Designing a minibinder for bacterial Mini-ribonuclease 3

Target, Mini-ribonuclease 3: MDVSILENIKDKFGLADIDANGYSPLTLAFIGDSVFDLVVKTVVVERANRSANILHRKTSRIVRAQSQAQMVKWFIEKGILSDEELAIYKRGRNAKSPTTAKNASVGDYRKATGLEALIGYLYLKNRTSRIVELIKTGMELTDE

Starting binder, 63 residues: SEEREARQRRALEELLAAVRAADPGDKAELERIQDAVFDLFDSADPTPEIDALLIIIDARLEQ

A model of the two together, with the target as the first chain:
């Protein structure tokens, strides 16, 4: 088995193991945005061999703040998040970002940031299977 | 439903009143109110009223 992308990055760049709980929620969201996007793009590409423009539109609908906020709404309603996971989400949701929310409501942007902070946290904890489970569930709950 | 929306409306009105009554220097109370707004919002659809309350609380916390 190949090592995870995280372990490979740490090994090849000589990075120390840093406790994920030591990062700010906005730093976690910074990483989580990319991880979320990677998973969604992988699914979208593997489902259909389409033009890049079509793939971008499909991906954008899933990763935008409004969609992520809806996923979190249902995760909370369905009791899907553990206490640990809920705590990390709330740290990200509660963090005030210096960025203005031009294409989403303030509330949607905060929920999306909370979700991305959770995904970033799980990534840095090397909980890849849990990340994929959450994103798969979120896509199913928001899909027809 | 109309009942769920009515309960959410009343809870928002109570939270707004709590923000208005809170001591401007009592950041712990403002943070408790903010958490209650977020908890209400977590399972609710977005509304302009919720967004407005979040903006008000942010402004108070930055004083």
């Amino acid at each position: 088995m190949d090592v995870s992308i995280l372990e490979n990055i740490k090994d090849k760049f000589g990075l120390a193991d840093i406790d994920a709980n030591g990062y700010s929620p906005l730093t976690l969201a910074f990483i989580g945005d990319s991880v979320f996007d990677l998973v969604v793009k992988t699914v979208v590409v593997e489902r259909a061999n389409r033009s890049a423009n079509i793939l971008h539109r499909k991906t954008s609908r899933i990763v935008r703040a409004q969609s992520q906020a809806q996923m979190v709404k249902w995760f909370i309603e369905k009791g899907i998040l553990s206490d640990e996971e809920l705590a990390i989400y709330k740290r990200g949701r509660n963090a005030k970002s210096p960025t203005t929310a031009k294409n989403a409501s303030v509330g949607d942007y905060r929920k999306a940031t909370g979700l991305e902070a959770l995904i970033g946290y799980l990534y840095l904890k090397n909980r890849t299977s849990r990340i994929v489970e959450l994103i798969k569930t979120g896509m199913e709950l928001t899909d027809e | 439903s109309e009942e769920r929306e009515a309960r959410q409306r009343r809870a928002l009105e109570e939270l707004l009143a709590a923000v208005r009554a809170a001591d401007p220097g009592d950041k712990a109370e403002l943070e408790r109110i903010q958490d209650a707004v977020f908890d209400l919002f977590d399972s609710a659809d977005p509304t302009p009223e919720i967004d407005a309350l979040l903006i008000i609380i942010d402004a108070r916390l930055e004083q």

The target site is mostly helical and rich in positive charge, including K73, R93, R110 and K111. It also offers acidic E77 and D108, nonpolar I76 and V106, and a loop from N103 to S105. All structures and effects on binding here are computed predictions, not measurements.

Each trial mutates the binder and is compared with the parent sequence, the best design so far. Mutations carry forward only when a variant becomes the parent. The starting binder has no reliably modelled position on the target.

Trial 1. What does S43→Q do in the binder's second helix?

Prediction: Predicted binding is essentially unchanged, and serine stays. The longer glutamine reaches target I76 and E77, but to no evident benefit.

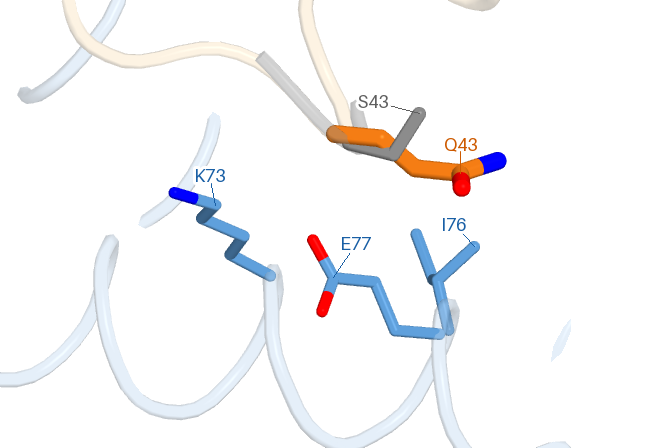
S43→Q is shown with the old side chain gray, the new one orange, and target K73, I76 and E77 blue. Each close-up shows one of several predicted models, with close polar atoms joined by dashes; the discussion ignores those that don't recur across predictions.

Trial 2. How does F41→L, in the same helix, fare?

Prediction: The modelled interface improves, making this the parent sequence. Leucine rests against target G107 and K111, with a backbone hydrogen bond to K111. It may fit there more easily than a rigid aromatic ring.

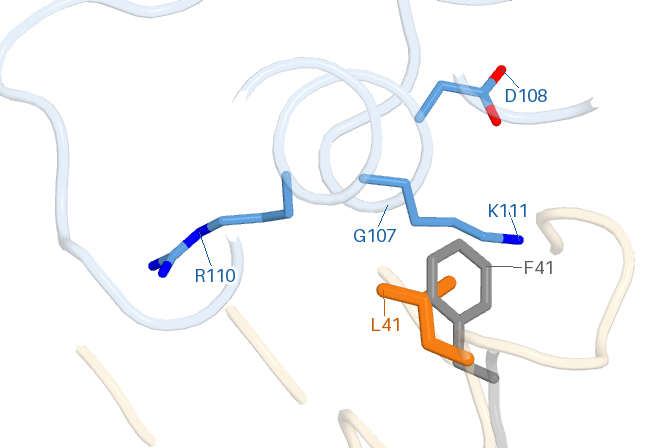
F41→L is shown with target G107, D108, R110 and K111.

Trial 3. What if V37→Y and F38→Y in helix 2 join I55→N in helix 3?

Prediction: Predicted affinity increases greatly, and all three mutations enter the parent sequence. N55 keeps isoleucine's contact with target V106 and adds hydrogen bonds to the backbone of A104 and V106, which a hydrocarbon side chain cannot make. Y38 retains phenylalanine's packing against target R93 and N94, but not R110. Y37 grazes target V106 and R110, where valine had no lasting contact.

The binder also shifts: its R4 pairs with target E77 and its L41 reaches R93 and R110, while its D39 loses a salt bridge to R93 and its D51 leaves V106 and G107. No single mutation can be credited.

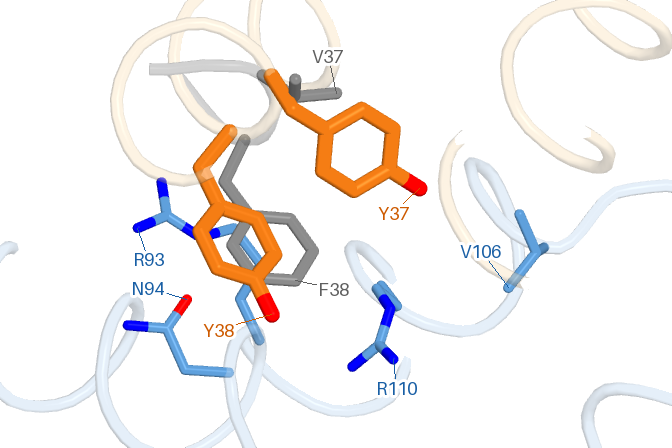
F38→Y and V37→Y are shown with target R93, N94, V106 and R110.

Trial 4. What follows from L41→Y?

Prediction: The variant scores far below the parent sequence. Leucine sits among target R93, G107, R110 and K111, whereas with tyrosine the binder cannot be placed reliably. As with phenylalanine, the ring may be too bulky.

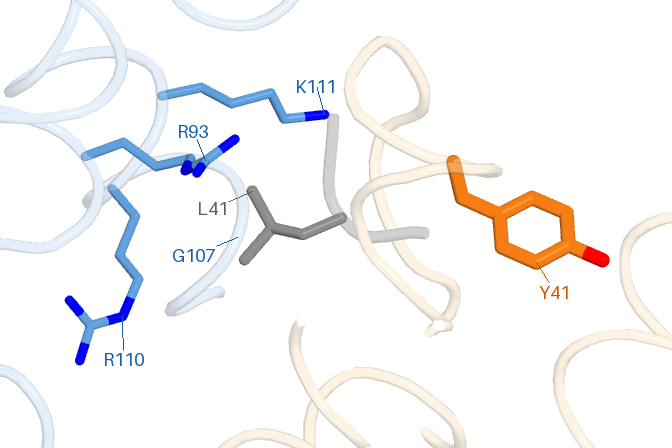
L41→Y is overlaid on the parent's pose beside target R93, G107, R110 and K111.

Trial 5. How does D58→L in helix 3 compare?

Prediction: Predicted binding is sharply reduced. Aspartate touches target V106 and forms a salt bridge with R110. Leucine cannot pair with that charge, which may explain why the pose becomes uncertain.

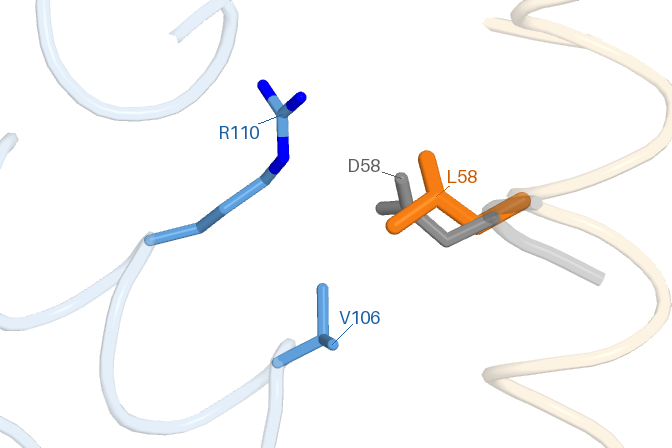
D58→L is shown with target V106 and R110.

Trial 6. What do Y38→E, L41→W and D42→Y do together in helix 2?

Prediction: The modelled interface deteriorates severely, leaving no dependable pose. All three original residues contact target R93. Binder D42 forms a salt bridge with it, hydrogen-bonds to target Y89 and touches I76. Crowding and lost polar bonds are both plausible causes.

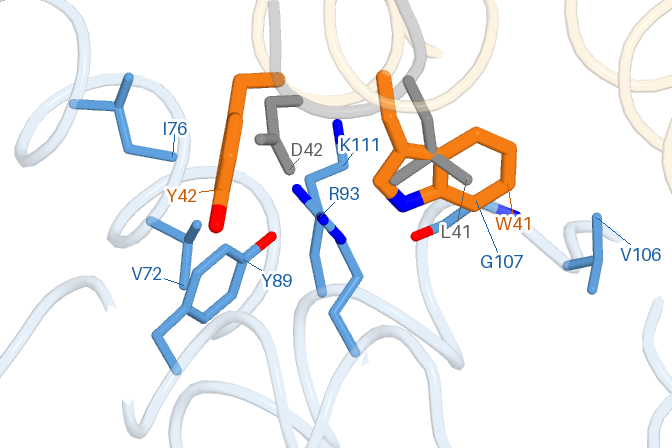
L41→W and D42→Y are overlaid on the parent's pose near target I76, Y89, R93 and K111.

Trial 7. What about Y37→Q with D51→I and E62→Q?

Prediction: Predicted affinity decreases steeply, and the binder's placement is unclear. In the parent's third helix, D51 hydrogen-bonds to target S105 and E62 forms a salt bridge with R110. The replacements remove both possibilities, along with the lightly engaged Y37 ring, so the cause is not isolated.

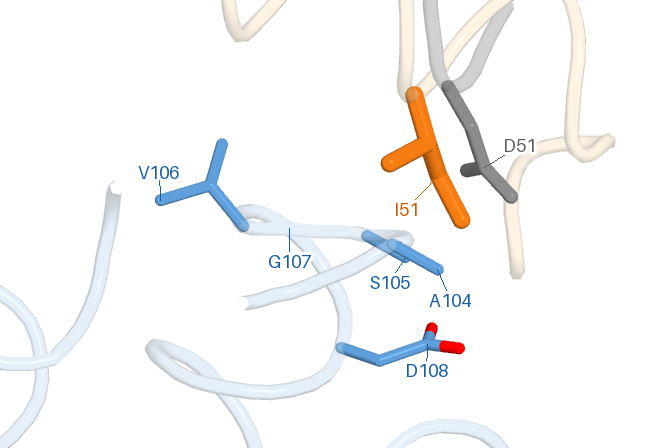
D51→I is overlaid on the parent's pose beside target A104 through D108.

Trial 8. What is the effect of L41→V?

Prediction: This variant is predicted to bind more weakly. Valine keeps the backbone hydrogen bond to target K111 but loses leucine's packing, although binder Y38 gains contact with R110. Valine seems too short for a space where rings seem too large.

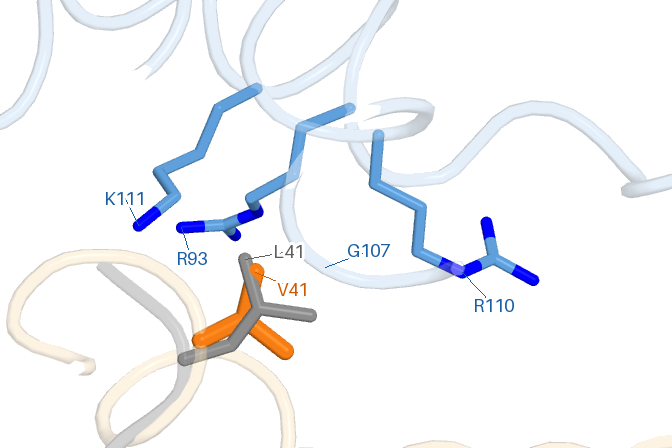
L41→V is shown with target R93, G107, R110 and K111.

Trial 9. How do Y38→W, D42→L and D58→Y fare together?

Prediction: They score far below the parent sequence, without a trustworthy pose. The aspartates that pair with target R93 and R110 are gone, and a larger ring replaces the tyrosine beside N94. Lost charge pairing probably contributes.

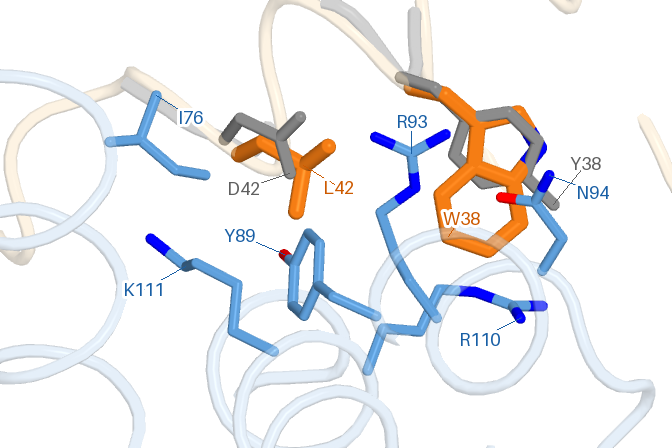
D42→L and Y38→W are overlaid on the parent's pose near target Y89, R93 and N94.

Trial 10. What happens with D58→V?

Prediction: Predicted binding is greatly reduced, and no clear pose emerges. Valine is closer to aspartate in size than leucine is, yet fares similarly, pointing to the salt bridge with target R110 as the missing feature.

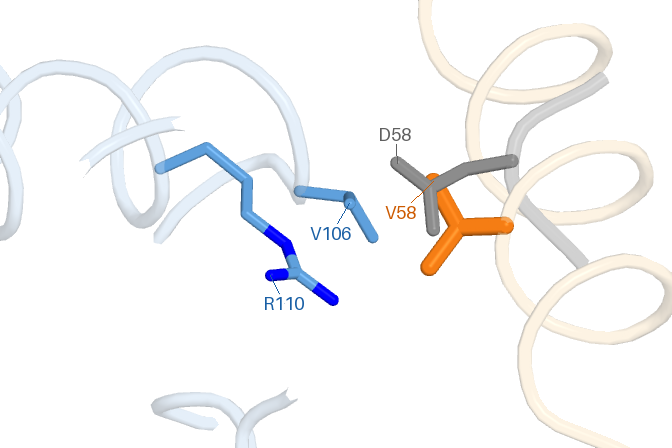
D58→V is shown with target V106 and R110.

Trial 11. What comes of D42→Q, S43→G and L54→F?

Prediction: The modelled interface deteriorates badly, and the pose is unresolved. Binder S43 only brushes target K73 and E77, as binder L54 does V106 and G107. Removing the charge that D42 offers target R93 is a likely cause, though glycine may also loosen the helix and phenylalanine may crowd its neighbours.

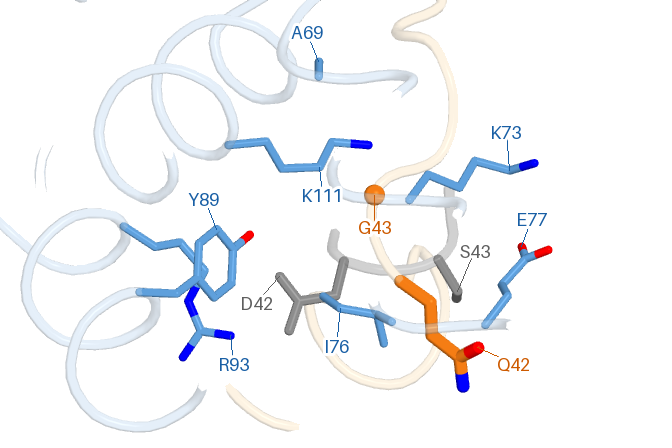
D42→Q and S43→G are overlaid on the parent's pose near target K73, E77, Y89 and R93.

Trial 12. What does E62→I do at the end of helix 3?

Prediction: Predicted affinity increases, and this becomes the parent sequence. Isoleucine gives up glutamate's salt bridge with target R110 and only skims K96 and R110, but binder Q63 now settles against target T100 and A101. The benefit may be indirect, through the positioning of the binder's tail.

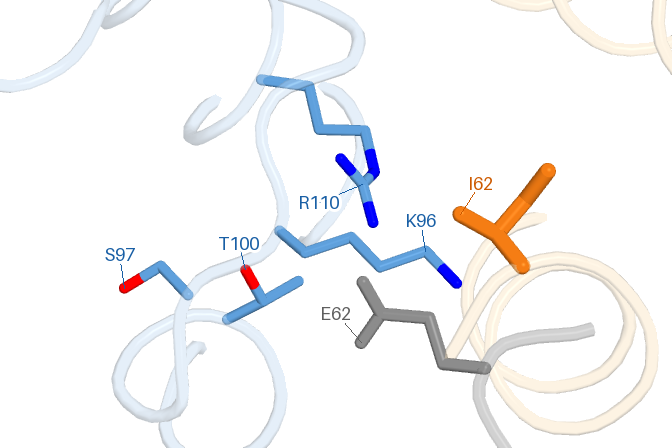
E62→I is shown with target K96, S97, T100 and R110.

Trial 13. How do Y38→F, D51→Q and A59→R compare?

Prediction: Predicted binding is reduced. F38 still lies against target R93 and N94, and Q51 keeps the hydrogen bond to S105 while removing a like charge near D108. Position 59 makes no lasting contact either way, and binder D58 gains packing against R110. These contacts do not explain the loss.

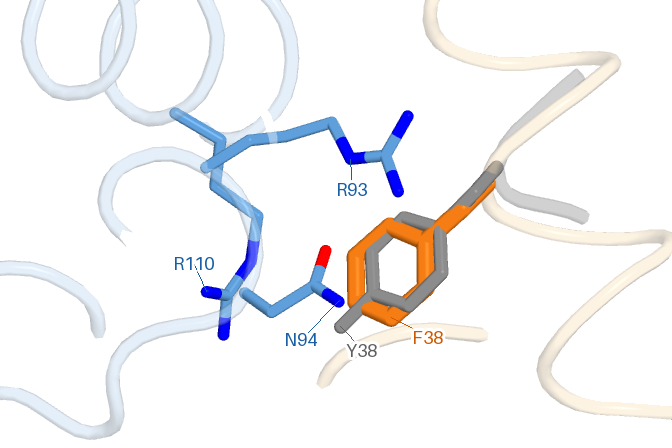
Y38→F is shown with target R93, N94 and R110.

Trial 14. What if L41→F, P46→L and I62→A are combined?

Prediction: The variant is predicted to bind far more weakly, with no settled pose. It restores the ring replaced in trial 2, removes a loop proline that touches target Q70, and shortens the side chain near target K96 and R110. Any of these could contribute.

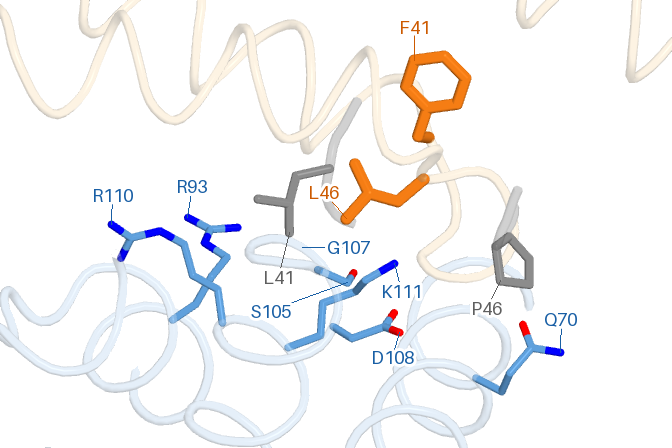
L41→F and P46→L are overlaid on the parent's pose near target Q70, R93, G107 and K111.

Trial 15. What follows from Y38→S?

Prediction: Predicted affinity decreases sharply. Serine hydrogen-bonds to target R93 but loses the ring's packing against R93 and N94. The binder shifts, bringing its E31 and Q34 to target N94 while its R4 loses E77 and its L41 loses G107. A broad ring here appears to hold the pose.

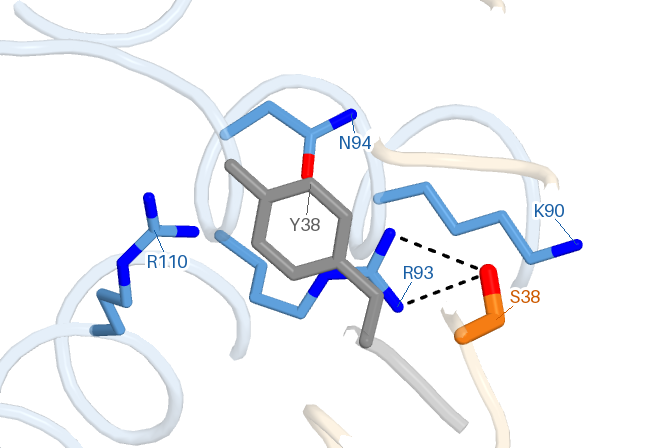
Y38→S is shown with target K90, R93, N94 and R110.

Trial 16. What about S43→T, A44→S and D58→S?

Prediction: The variant scores below the parent sequence. T43 meets target E77 and S44 adds a hydrogen bond to K111. However, S58 loses the R110 salt bridge and most contact with V106, and binder Q63 leaves T100 and A101. The result fits the earlier losses at position 58 without isolating it.

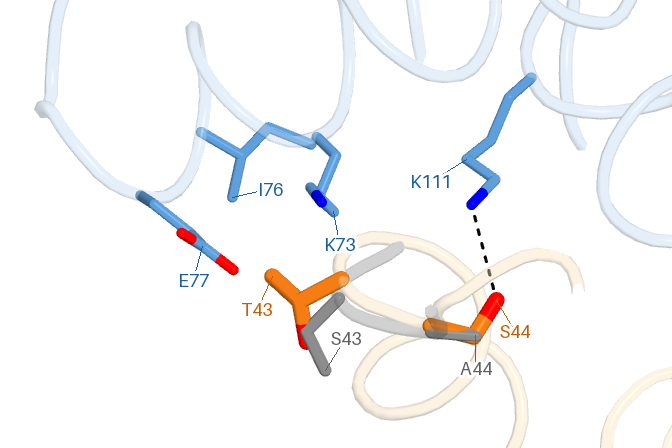
A44→S and S43→T are shown with target K73, I76, E77 and K111.

Trial 17. What is the effect of I62→G?

Prediction: The modelled interface deteriorates. Glycine loses isoleucine's light contacts, and binder Q63 comes away from target T100 and A101, perhaps because the helix end is more flexible.

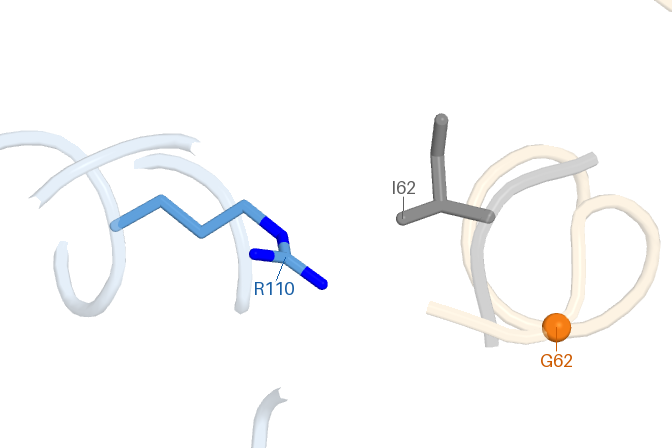
I62→G is shown with target R110.

Trial 18. How does I62→R fare?

Prediction: Predicted binding is reduced. Arginine reaches target A101 but brings positive charge near R110, and binder Q63 again loses its contacts. Repulsion may add to the cost of displacing the tail.

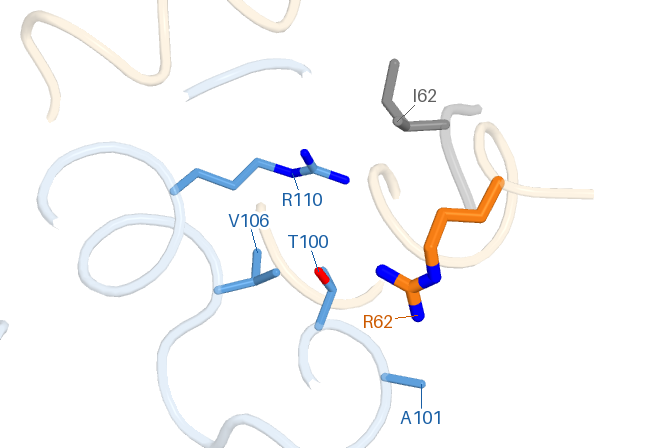
I62→R is shown with target T100, A101, V106 and R110.

The best design comes from trial 12 and carries V37→Y, F38→Y, F41→L, I55→N and E62→I. It scores far above the start, and its interface is modelled with confidence.

Final binder: SEEREARQRRALEELLAAVRAADPGDKAELERIQDAYYDLLDSADPTPEIDALLNIIDARLIQ

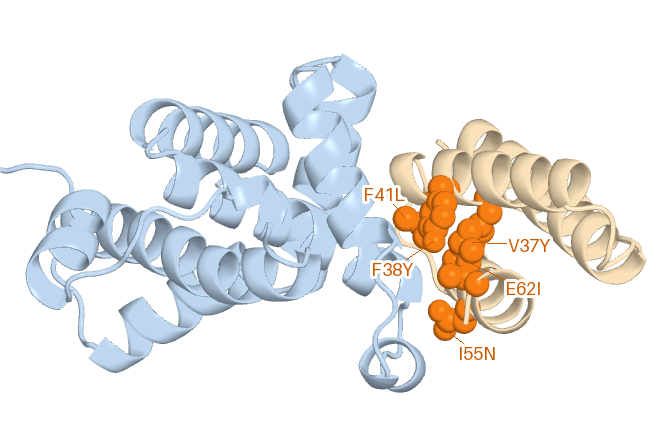
The whole final complex is shown with the target pale blue, the binder pale orange, and side chains that differ from the start as orange spheres.

The predictions favor a binder that packs closely around this target's basic side chains and meets them with well-placed acids. On helix 2, they favor a ring such as tyrosine at 38, leucine at 41, and aspartate at 42 facing target Y89 and R93. On helix 3, they favor asparagine at 55 for the target backbone, aspartate at 58 for R110, and isoleucine at 62, which accompanies Q63 contact with T100 and A101. Support for D42 and N55 rests on contacts and combined mutations only. Around this core, binder R4, D45 and D51 bond with target E77, K73 and S105, respectively.

The predictions disfavor rings or valine at 41, serine at 38, loss of the acid at 58, and glutamate, glycine or arginine at 62. Each salt bridge needs judging in place: D58 and E62 both pair with target R110, yet only D58 is predicted to be worth keeping.